Researcher: The target is an XRE family transcriptional regulator from Rhizobium, and the sequence here may be only one domain of it. The binder is a nanobody. Both chains are numbered sequentially, so the nanobody's numbers follow no antibody scheme.

Target sequence: MDAKEIFGWNLRKARIAKGLTQEALALEADVDRAYLGRIERGKENVTINVIEMLSRKLDAPLDKLFQVPPKDEPKPLPLKAGRRPGKRV
Starting nanobody, the first current lead: QVQLQESGGGLVQAGGSLRLSCAASGITYRDNLMAWYRQTPGKQRERIAIISSGGGTKYVDSVKGRFTISRDDAKNTMYLQMNSLIPEDTAVYYCNLRTFSTGTIEDFWGRGTQVTVSS

Structure prediction before any mutation:
């Protein structure tokens, strides 16, 4: 896995752990959902400023976002489409 | 070059409606956010509505239920339907386009259009 793939993998884990859909995080972070989708798939060369902003929005430390995942770690299950539980954005 | 042109502003009575348009030219990517901002004299520009290329929307509380943002990507045009207008909605309204390409995020702005809501 290269750096983009490591970041994208850990970003997806952190987002799902916060109970956020891609659309919800994208709107909160002022980015397009398709752009966020490419980031999570390791297809974007994101800037350090975008990395820091996403780390802050998810309350996910930078060192955690760059940990190499275990080789056979299963992909986190997608959240159901729709609103985040208990809040509106 | 990317250029944004707002239209549809003007004077309207309280309780009335206006529809703002933002025509964009020079866009080479479809993955973008479009937004409406407004500014009153002496205050910072406030983002009031945002729409993603996938149609997801977000509004500030002061306009929720009254304003509707939409986009027509075939015409490269964004709209703001403004209903139940109140004098506090008086402002210059700006169109914003944020583009996303590999390694680049850019913001583009229109010149603004005045909306005046009379009591």
């Amino acid at each position: 896995m290269d750096a983009k793939e490591i970041f994208g993998w850990n970003l997806r884990k952190a987002r799902i752990a916060k109970g956020l859909t891609q659309e919800a995080l994208a709107l909160e972070a002022d980015v397009d959902r398709a752009y966020l989708g490419r980031i999570e798939r390791g297809k974007e060369n994101v800037t350090i400023n975008v990395i820091e902003m996403l780390s802050r929005k998810l309350d996910a430390p930078l060192d955690k976002l760059f940990q190499v995942p275990p080789k056979d770690e299963p992909k986190p299950l997608p959240l159901k489409a729709g609103r985040r539980p208990g809040k509106r954005v | 070059q990317v250029q944004l042109q707002e239209s549809g502003g003007g004077l309207v009575q309280a309780g009335g409606s206006l529809r703002l348009s933002c025509a964009a030219s020079g866009i080479t990517y479809r993955d973008n956010l479009m937004a409406w901002y407004r500014q009153t004299p002496g205050k910072q520009r406030e983002r009031i509505a945002i729409i993603s290329s996938g149609g997801g929307t977000k509004y500030v509380d002061s306009v929720k239920g009254r304003f509707t943002i939409s986009r027509d990507d075939a015409k490269n045009t964004m709209y703001l339907q403004m209903n139940s207008l109140i004098p506090e909605d008086t402002a210059v309204y700006y169109c914003n386009l944020r583009t996303f390409s590999t390694g680049t995020i850019e913001d583009f702005w229109g010149r603004g259009t005045q909306v005046t809501v009379s009591s």

Where does the nanobody sit?

Modeller: In the model, it sits over the target's Asp30-Val31-Asp32 loop and the helix residues nearby. From CDR1, Asp31 forms a salt bridge with target Arg38, though it also lies near the like charge of target Asp32, and Leu33 packs against the loop. Framework Arg47 pairs with target Asp30. In CDR2, Ser53 hydrogen-bonds to target Asp32 and Lys58 forms a salt bridge with target Glu28. In CDR3, Arg98 hydrogen-bonds to the backbone of target Asp30, Phe100 packs on target Val31, Asp32 and Tyr35, and Ile105 also meets Tyr35. These structures, and every verdict on binding that follows, are computed rather than measured, and may be mistaken.

Researcher: The first round changes Asp31 to His in CDR1 and Phe100 to Leu in CDR3. Does the variant gain or lose affinity against the current lead?

Modeller: It is predicted to lose affinity, so the current lead stays. Asp31 gives the salt bridge to target Arg38, and Phe100 covers target Val31, Asp32 and Tyr35. The model offers no trustworthy placement for either replacement. Losing the negative charge at 31 may hurt, but the pair doesn't show which change matters.

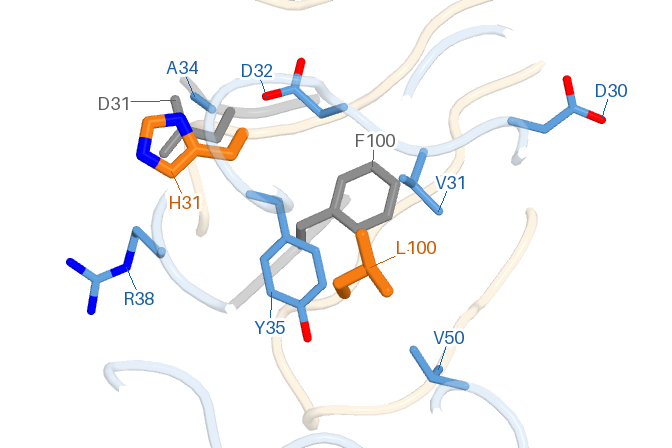
Asp31 to His and Phe100 to Leu, with the old side chains in gray, the new ones in orange and target residues Asp30, Val31, Asp32, Ala34, Tyr35, Arg38 and Val50 in blue. The close-ups each come from a single predicted structure, whose polar contacts are dashed; only those that persist from model to model count as bonds in the text.

Researcher: Next, Asp31 to Arg, together with Gly103 to Arg in CDR3. Is this variant likely to gain or lose affinity?

Modeller: Likely to lose it, by the prediction; the current lead is kept. Arg31 would put a positive charge where Asp31 pairs with the positive target Arg38, which is a plausible reason for the drop. Gly103 has only marginal contact with target Glu44, Asn45 and Thr47. Neither new arginine is placed reliably, and the two effects can't be separated.

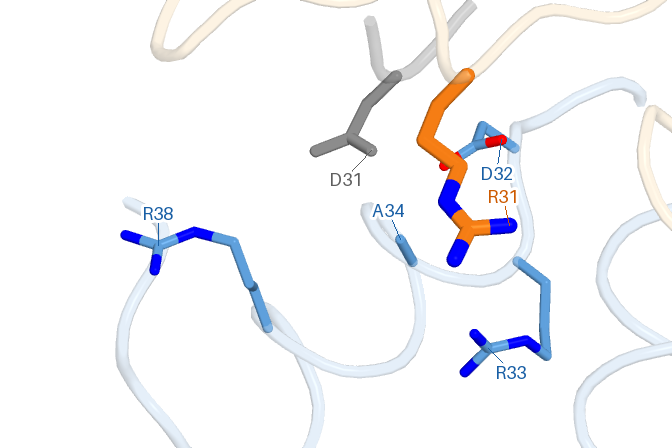
Asp31 to Arg beside target residues Asp32, Arg33, Ala34 and Arg38.

Researcher: This round changes Phe100 to His and Thr102 to Ser, both in CDR3. Will the target be bound less tightly?

Modeller: No, about equally tightly, by the prediction, so the current lead doesn't change. His100 still packs on target Val31, Asp32 and Tyr35, and its side chain adds a hydrogen bond to the backbone of Asp32. Ser102 loses the slight touch Thr102 had on target Glu44. Elsewhere, Asp31 gains packing on target Ala34, while Leu33 loses Asp32 and Ile105 loses Tyr35. The gains and losses probably offset each other.

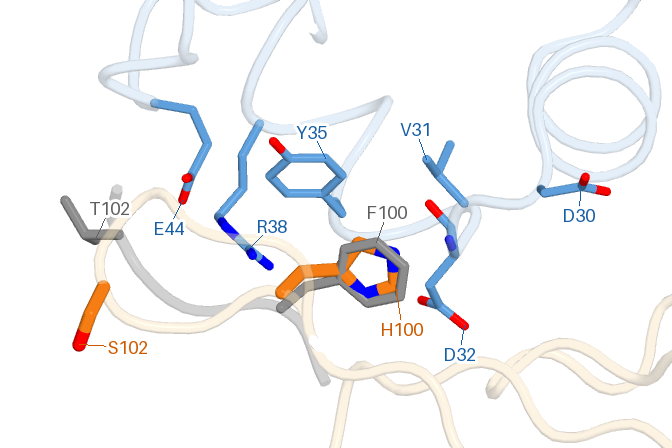
Phe100 to His and Thr102 to Ser, with target residues Asp30, Val31, Asp32, Tyr35, Arg38 and Glu44.

Researcher: Now Ile105 to Trp, alone, in CDR3. Does it strengthen the nanobody's hold?

Modeller: No, predicted binding stays roughly where it was, and the current lead remains. Ile105 packs on target Tyr35; Trp105 turns to target Val31, Val50 and Met53 instead. Nearby, Gly103 and Thr104 each gain a backbone hydrogen bond to target Tyr35, and Thr104 packs on target Thr47. The larger aromatic finds greasy partners, yet the added contacts bring no predicted benefit, and the model doesn't show why.

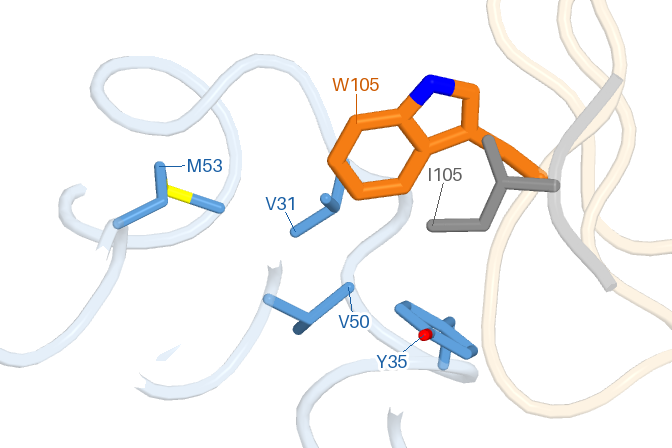
Ile105 to Trp beside target residues Val31, Tyr35, Val50 and Met53.

Researcher: Two CDR3 changes again: Arg98 to Lys and Phe100 to His. Is the variant predicted to improve on the current lead?

Modeller: No, it is a predicted step backward, and the current lead holds. Arg98 hydrogen-bonds to the backbone of target Asp30, and Phe100 packs on target Val31, Asp32 and Tyr35. Neither new side chain settles into a dependable position. His100 keeps binding level when paired with Ser102, so histidine there isn't always harmful, but this pair alone can't assign the loss to Lys98.

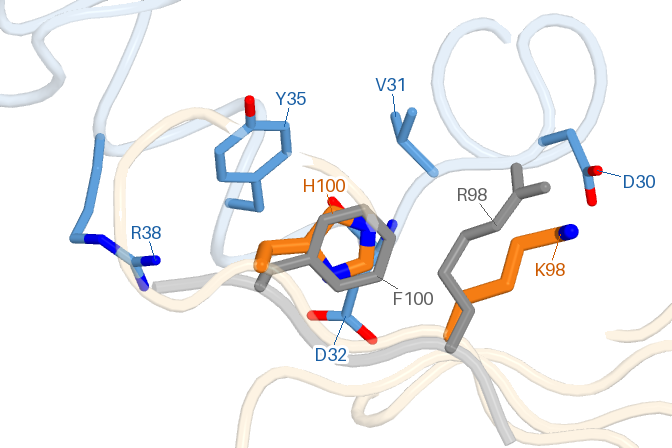
Arg98 to Lys and Phe100 to His, with target residues Asp30, Val31, Asp32, Tyr35 and Arg38.

Researcher: Position 100 once more, by itself: Phe100 to Trp. Does that strengthen, weaken or preserve binding?

Modeller: It weakens it, and by a wide margin, on the computed estimate. The current lead stays. Phe100 lies against target Val31, Asp32 and Tyr35, and no convincing arrangement emerges for Trp100. Tryptophan is also aromatic, so losing aromaticity can't be the cause; its extra bulk may be the problem.

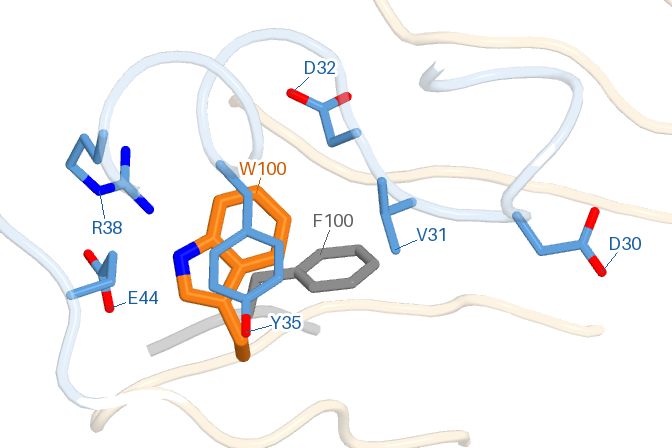
Phe100 to Trp beside target residues Asp30, Val31, Asp32, Tyr35, Arg38 and Glu44.

Researcher: This round pairs Gly56 to Ala in CDR2 with Thr102 to Ser in CDR3. Does the variant gain or lose affinity?

Modeller: Neither; affinity is predicted to hold, and the current lead is unchanged. Gly56 only grazes target Glu23 and Leu27, whereas Ala56 packs on Leu27. Ser102 keeps a light touch on target Glu44 and adds one on Asn45. Ile105 also picks up target Val50. An added methyl group is a small gain in nonpolar surface, which may be why so little changes.

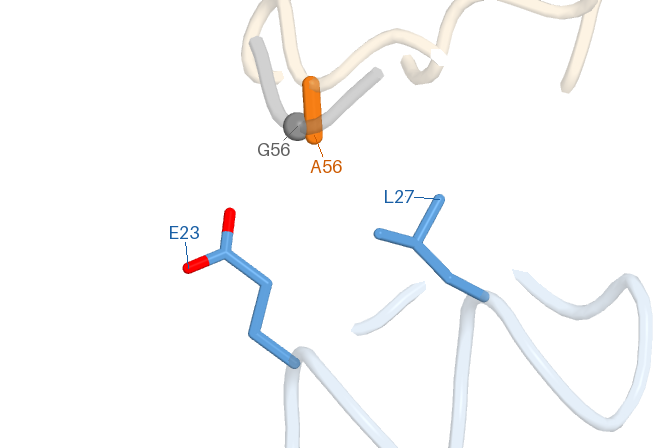
Gly56 to Ala beside target residues Glu23 and Leu27.

Researcher: Two CDR2 changes come together: Ser52 to Phe and Lys58 to Phe. Is the variant likely to gain or lose affinity?

Modeller: Likely to gain, by the prediction, and it becomes the current lead. Ser52 hardly reaches target Asp32, while Phe52 packs on target Glu23, Ala26, Leu27, Asp32 and Arg33. Lys58 gives up its salt bridge with target Glu28, and Phe58 packs on Glu23 and Leu27. Arg98 gains a salt bridge with target Asp30, and Ile105 swaps Tyr35 for Val50. The extra nonpolar contact probably outweighs the lost charge pair, though the two changes aren't separated.

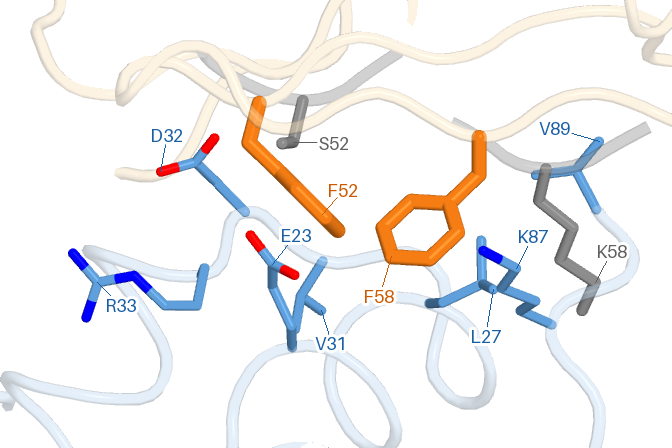
Ser52 to Phe and Lys58 to Phe, with target residues Glu23, Leu27, Val31, Asp32, Arg33, Lys87 and Val89.

Researcher: From that lead, Ile50 to Leu and Phe52 to Leu, both in CDR2. Will the target be bound less tightly?

Modeller: Yes, much less tightly, by the prediction, so the current lead stays. Ile50 packs on target Leu27, and Phe52 has its broad contact with Glu23, Ala26, Leu27, Asp32 and Arg33. No believable pose comes back for either leucine. Leucine is nonpolar but lacks Phe52's ring, which may matter; the change at 50 could contribute too.

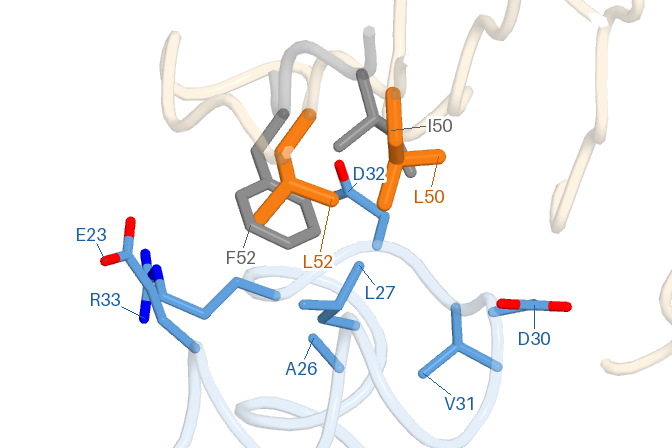
Ile50 to Leu and Phe52 to Leu, with target residues Glu23, Ala26, Leu27, Asp30, Val31, Asp32 and Arg33.

Researcher: Now both CDR2 phenylalanines become valine: Phe52 to Val and Phe58 to Val. Does this strengthen the hold?

Modeller: No, predicted binding gets far weaker, and the current lead is retained. Phe52 and Phe58 both pack on target Glu23 and Leu27, with Phe52 also reaching Ala26, Asp32 and Arg33. The valines have no reliable modelled position. They are much smaller, so lost nonpolar surface is a reasonable suspect, shared between the two sites.

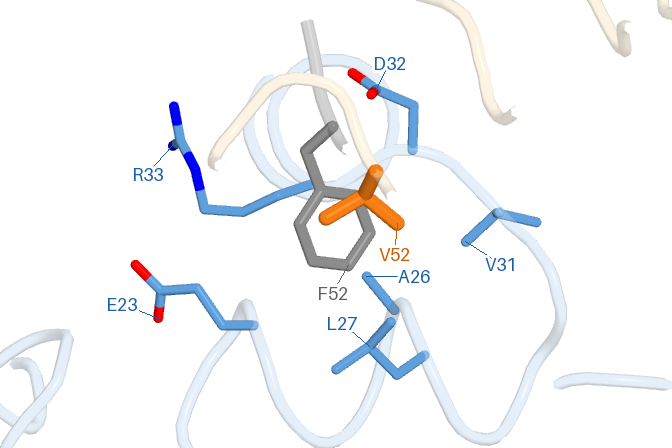
Phe52 to Val beside target residues Glu23, Ala26, Leu27, Val31, Asp32 and Arg33.

Researcher: Arg98 to Lys returns, this time alone and in the current lead. Is it predicted to be an improvement?

Modeller: Yes, a predicted improvement, and the new current lead. Lys98 keeps the packing and salt bridge with target Asp30 but drops Arg98's hydrogen bond to that residue's backbone. Framework Arg47 gains a hydrogen bond to the backbone of target Leu27. Keeping the positive charge plausibly preserves the pairing with Asp30, but the contacts don't fully explain the gain.

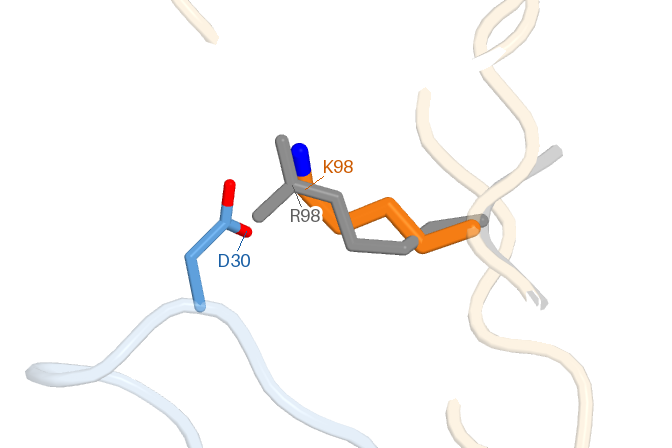
Arg98 to Lys beside target residue Asp30.

Researcher: Ser53 to Thr in CDR2 now joins Phe100 to Ser in CDR3. Does the pair strengthen, weaken or preserve binding?

Modeller: It weakens binding, by the computed estimate, leaving the current lead in place. Thr53 keeps both hydrogen bonds to target Asp32, one from its backbone, and also packs on Ala34. Ser100 retains only Tyr35, losing Val31 and Asp32. Gly103 gains a backbone-to-backbone hydrogen bond with target Thr47, and Ile105 reaches Val31. The small, polar Ser100 may cost more than these gains return, but the changes aren't tested apart.

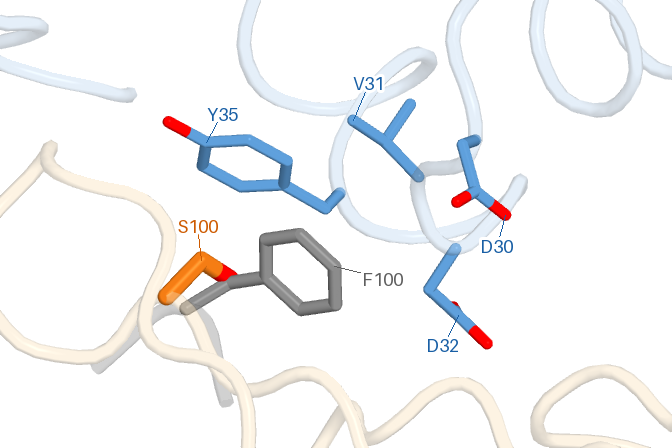
Phe100 to Ser beside target residues Asp30, Val31, Asp32 and Tyr35.

Researcher: A single CDR2 change: Phe58 to Gln. Does it gain or lose affinity against the current lead?

Modeller: It loses a great deal, by the prediction, and the current lead stands. Phe58 now packs on target Leu27 and Val89, and Gln58 can't be placed with any assurance. A polar amide is probably a poor substitute for an aromatic ring beside those nonpolar residues. Nothing else changes, so the loss belongs to this position.

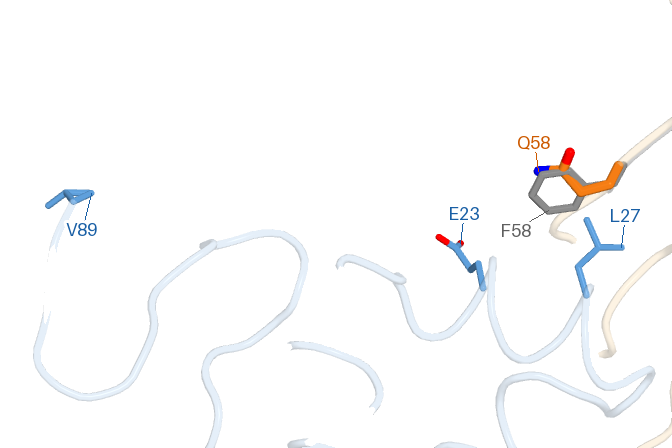
Phe58 to Gln beside target residues Glu23, Leu27 and Val89.

Researcher: Next come Ile50 to Val in CDR2 and Thr104 to Gly in CDR3. Is the variant likely to gain or lose affinity?

Modeller: Likely to gain, on the model's reckoning, so it takes over as the current lead. Val50 packs on target Leu27 just as Ile50 does, and position 104 makes the same faint contact with target Thr47 before and after. The listed contacts therefore don't explain the gain, and neither change can claim it alone.

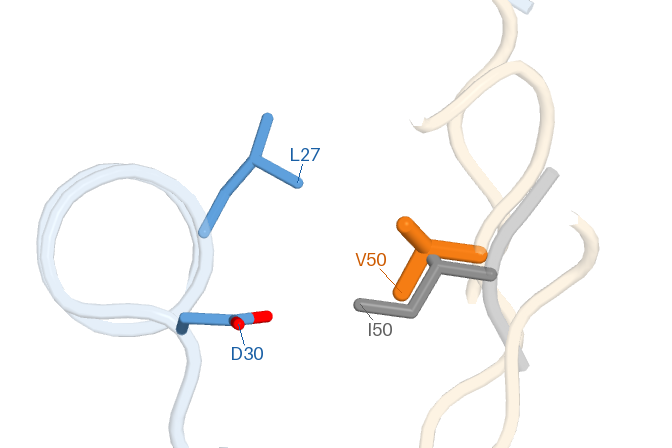
Ile50 to Val beside target residues Leu27 and Asp30.

Researcher: Back to the CDR2 aromatics, with Phe52 to Tyr and Phe58 to Met. Will the target be bound less tightly?

Modeller: Yes, far less tightly, as predicted, and the current lead is kept. Phe52 still spans target Glu23, Ala26, Leu27, Asp32 and Arg33, while Phe58 packs on Leu27 and Lys87. The model can't settle either newcomer. Tyr52 keeps a ring but adds a polar hydroxyl, and Met58 loses the ring; either could be to blame.

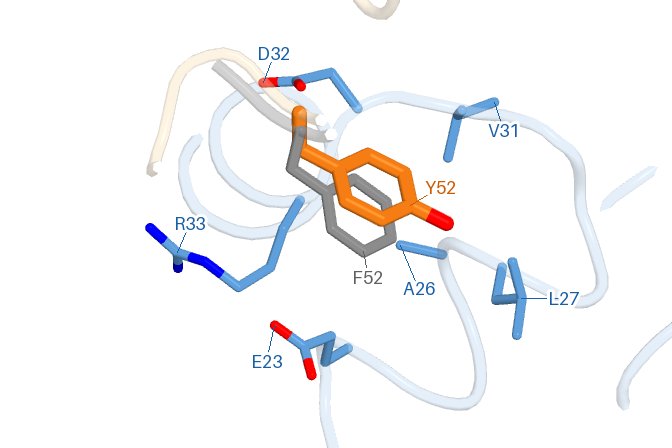
Phe52 to Tyr, with the variant laid onto the earlier design's pose, beside target residues Glu23, Ala26, Leu27, Val31, Asp32 and Arg33.

Researcher: Ser53 to Ala, on its own. Does it strengthen the nanobody's hold?

Modeller: No, the hold is predicted to weaken, and the current lead remains. Ser53 makes two hydrogen bonds to target Asp32; Ala53 keeps only the one from its backbone. Tyr37 gains a hydrogen bond to target Asp30, evidently without making up the difference. Losing the serine's hydroxyl is the likely reason.

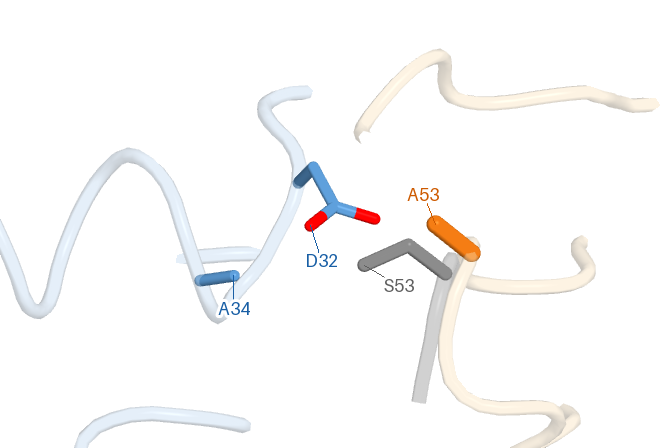
Ser53 to Ala beside target residues Asp32 and Ala34.

Researcher: This round combines Leu33 to Ile in CDR1 with Phe52 to Tyr in CDR2. Is it predicted to improve on the current lead?

Modeller: No, it is a large step backward by prediction, so the current lead stays. Leu33 packs on target Asp30, Val31 and Asp32, next to the area Phe52 covers. Neither replacement has a credible modelled pose. Ile33 is as nonpolar as leucine but differently shaped, which may matter, yet Tyr52 could equally be responsible.

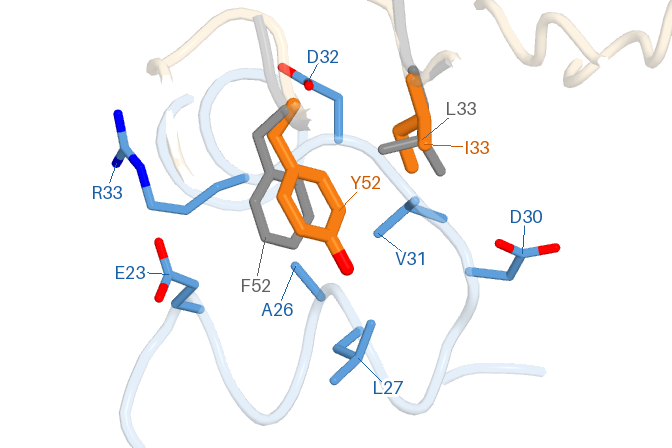
Leu33 to Ile and Phe52 to Tyr, with the variant laid onto the earlier design's pose, beside target residues Glu23, Ala26, Leu27, Asp30, Val31, Asp32 and Arg33.

Researcher: Leu33 to Ile again, now with Tyr59 to Trp in CDR2. Does this strengthen, weaken or preserve binding?

Modeller: It weakens binding severely, by the computed estimate, and the current lead is unchanged. Leu33 has its loop packing to lose, while Tyr59 makes no lasting contact with the target. That makes Ile33 the more obvious suspect, but Trp59 may disturb the nanobody itself, and neither residue is positioned with confidence.

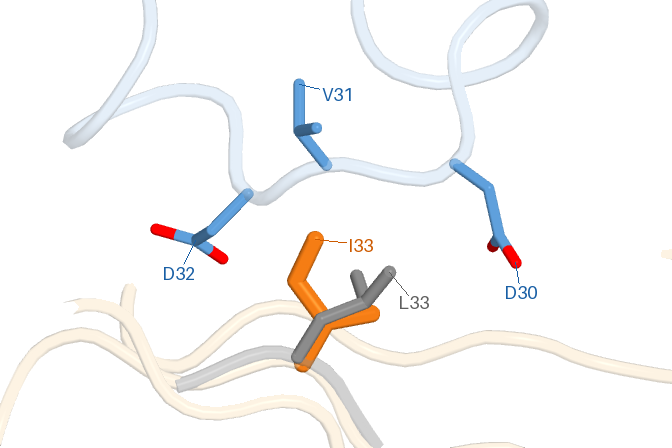
Leu33 to Ile, with the variant laid onto the earlier design's pose, beside target residues Asp30, Val31 and Asp32.

Researcher: Which design finishes as the best?

Modeller: The one carrying Phe52, Phe58, Lys98, Val50 and Gly104. It is predicted to bind far better than the starting nanobody, and its modelled interface is confident.

Final nanobody: QVQLQESGGGLVQAGGSLRLSCAASGITYRDNLMAWYRQTPGKQRERIAVIFSGGGTFYVDSVKGRFTISRDDAKNTMYLQMNSLIPEDTAVYYCNLKTFSTGGIEDFWGRGTQVTVSS

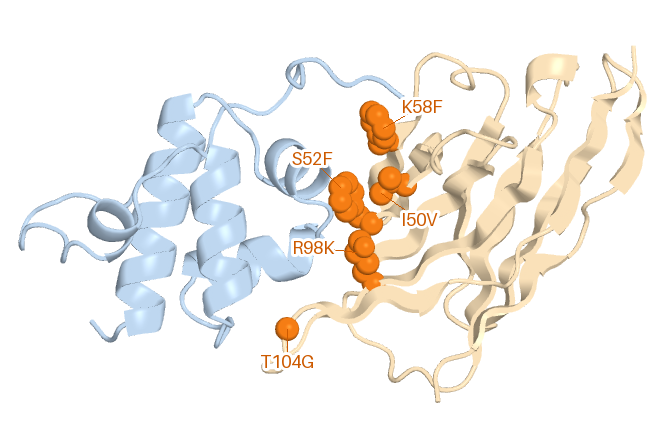
The whole final complex, with the target in pale blue, the nanobody in pale orange and the side chains that differ from the start as orange spheres.

Researcher: What, then, does this target want from a binder?

Modeller: The predictions favor a nonpolar CDR2 surface against target Leu27, flanked by polar and charged contacts with the Asp30-Val31-Asp32 loop. Position 58 wants an aromatic: glutamine alone costs a lot, and valine and methionine appear only in losing pairs. Phe52 looks equally valuable, but leucine, valine and tyrosine there are never tested alone. Position 50 suits a small nonpolar residue such as valine, though its gain is shared with Gly104.

Around the loop, keep a hydroxyl at 53, since alanine alone weakens binding. Keep a positive charge at 98, facing target Asp30; lysine beats arginine once both CDR2 phenylalanines are present. Asp31, opposite target Arg38, and Leu33 are best left alone, although their replacements are tried only in pairs. At 100, phenylalanine is the safe choice: histidine can hold level, but tryptophan alone is heavily penalized. Position 105 is more forgiving, accepting isoleucine or tryptophan.

The things to avoid are a polar side chain at 58, extra bulk at 100 and, more tentatively, a positive charge at 31.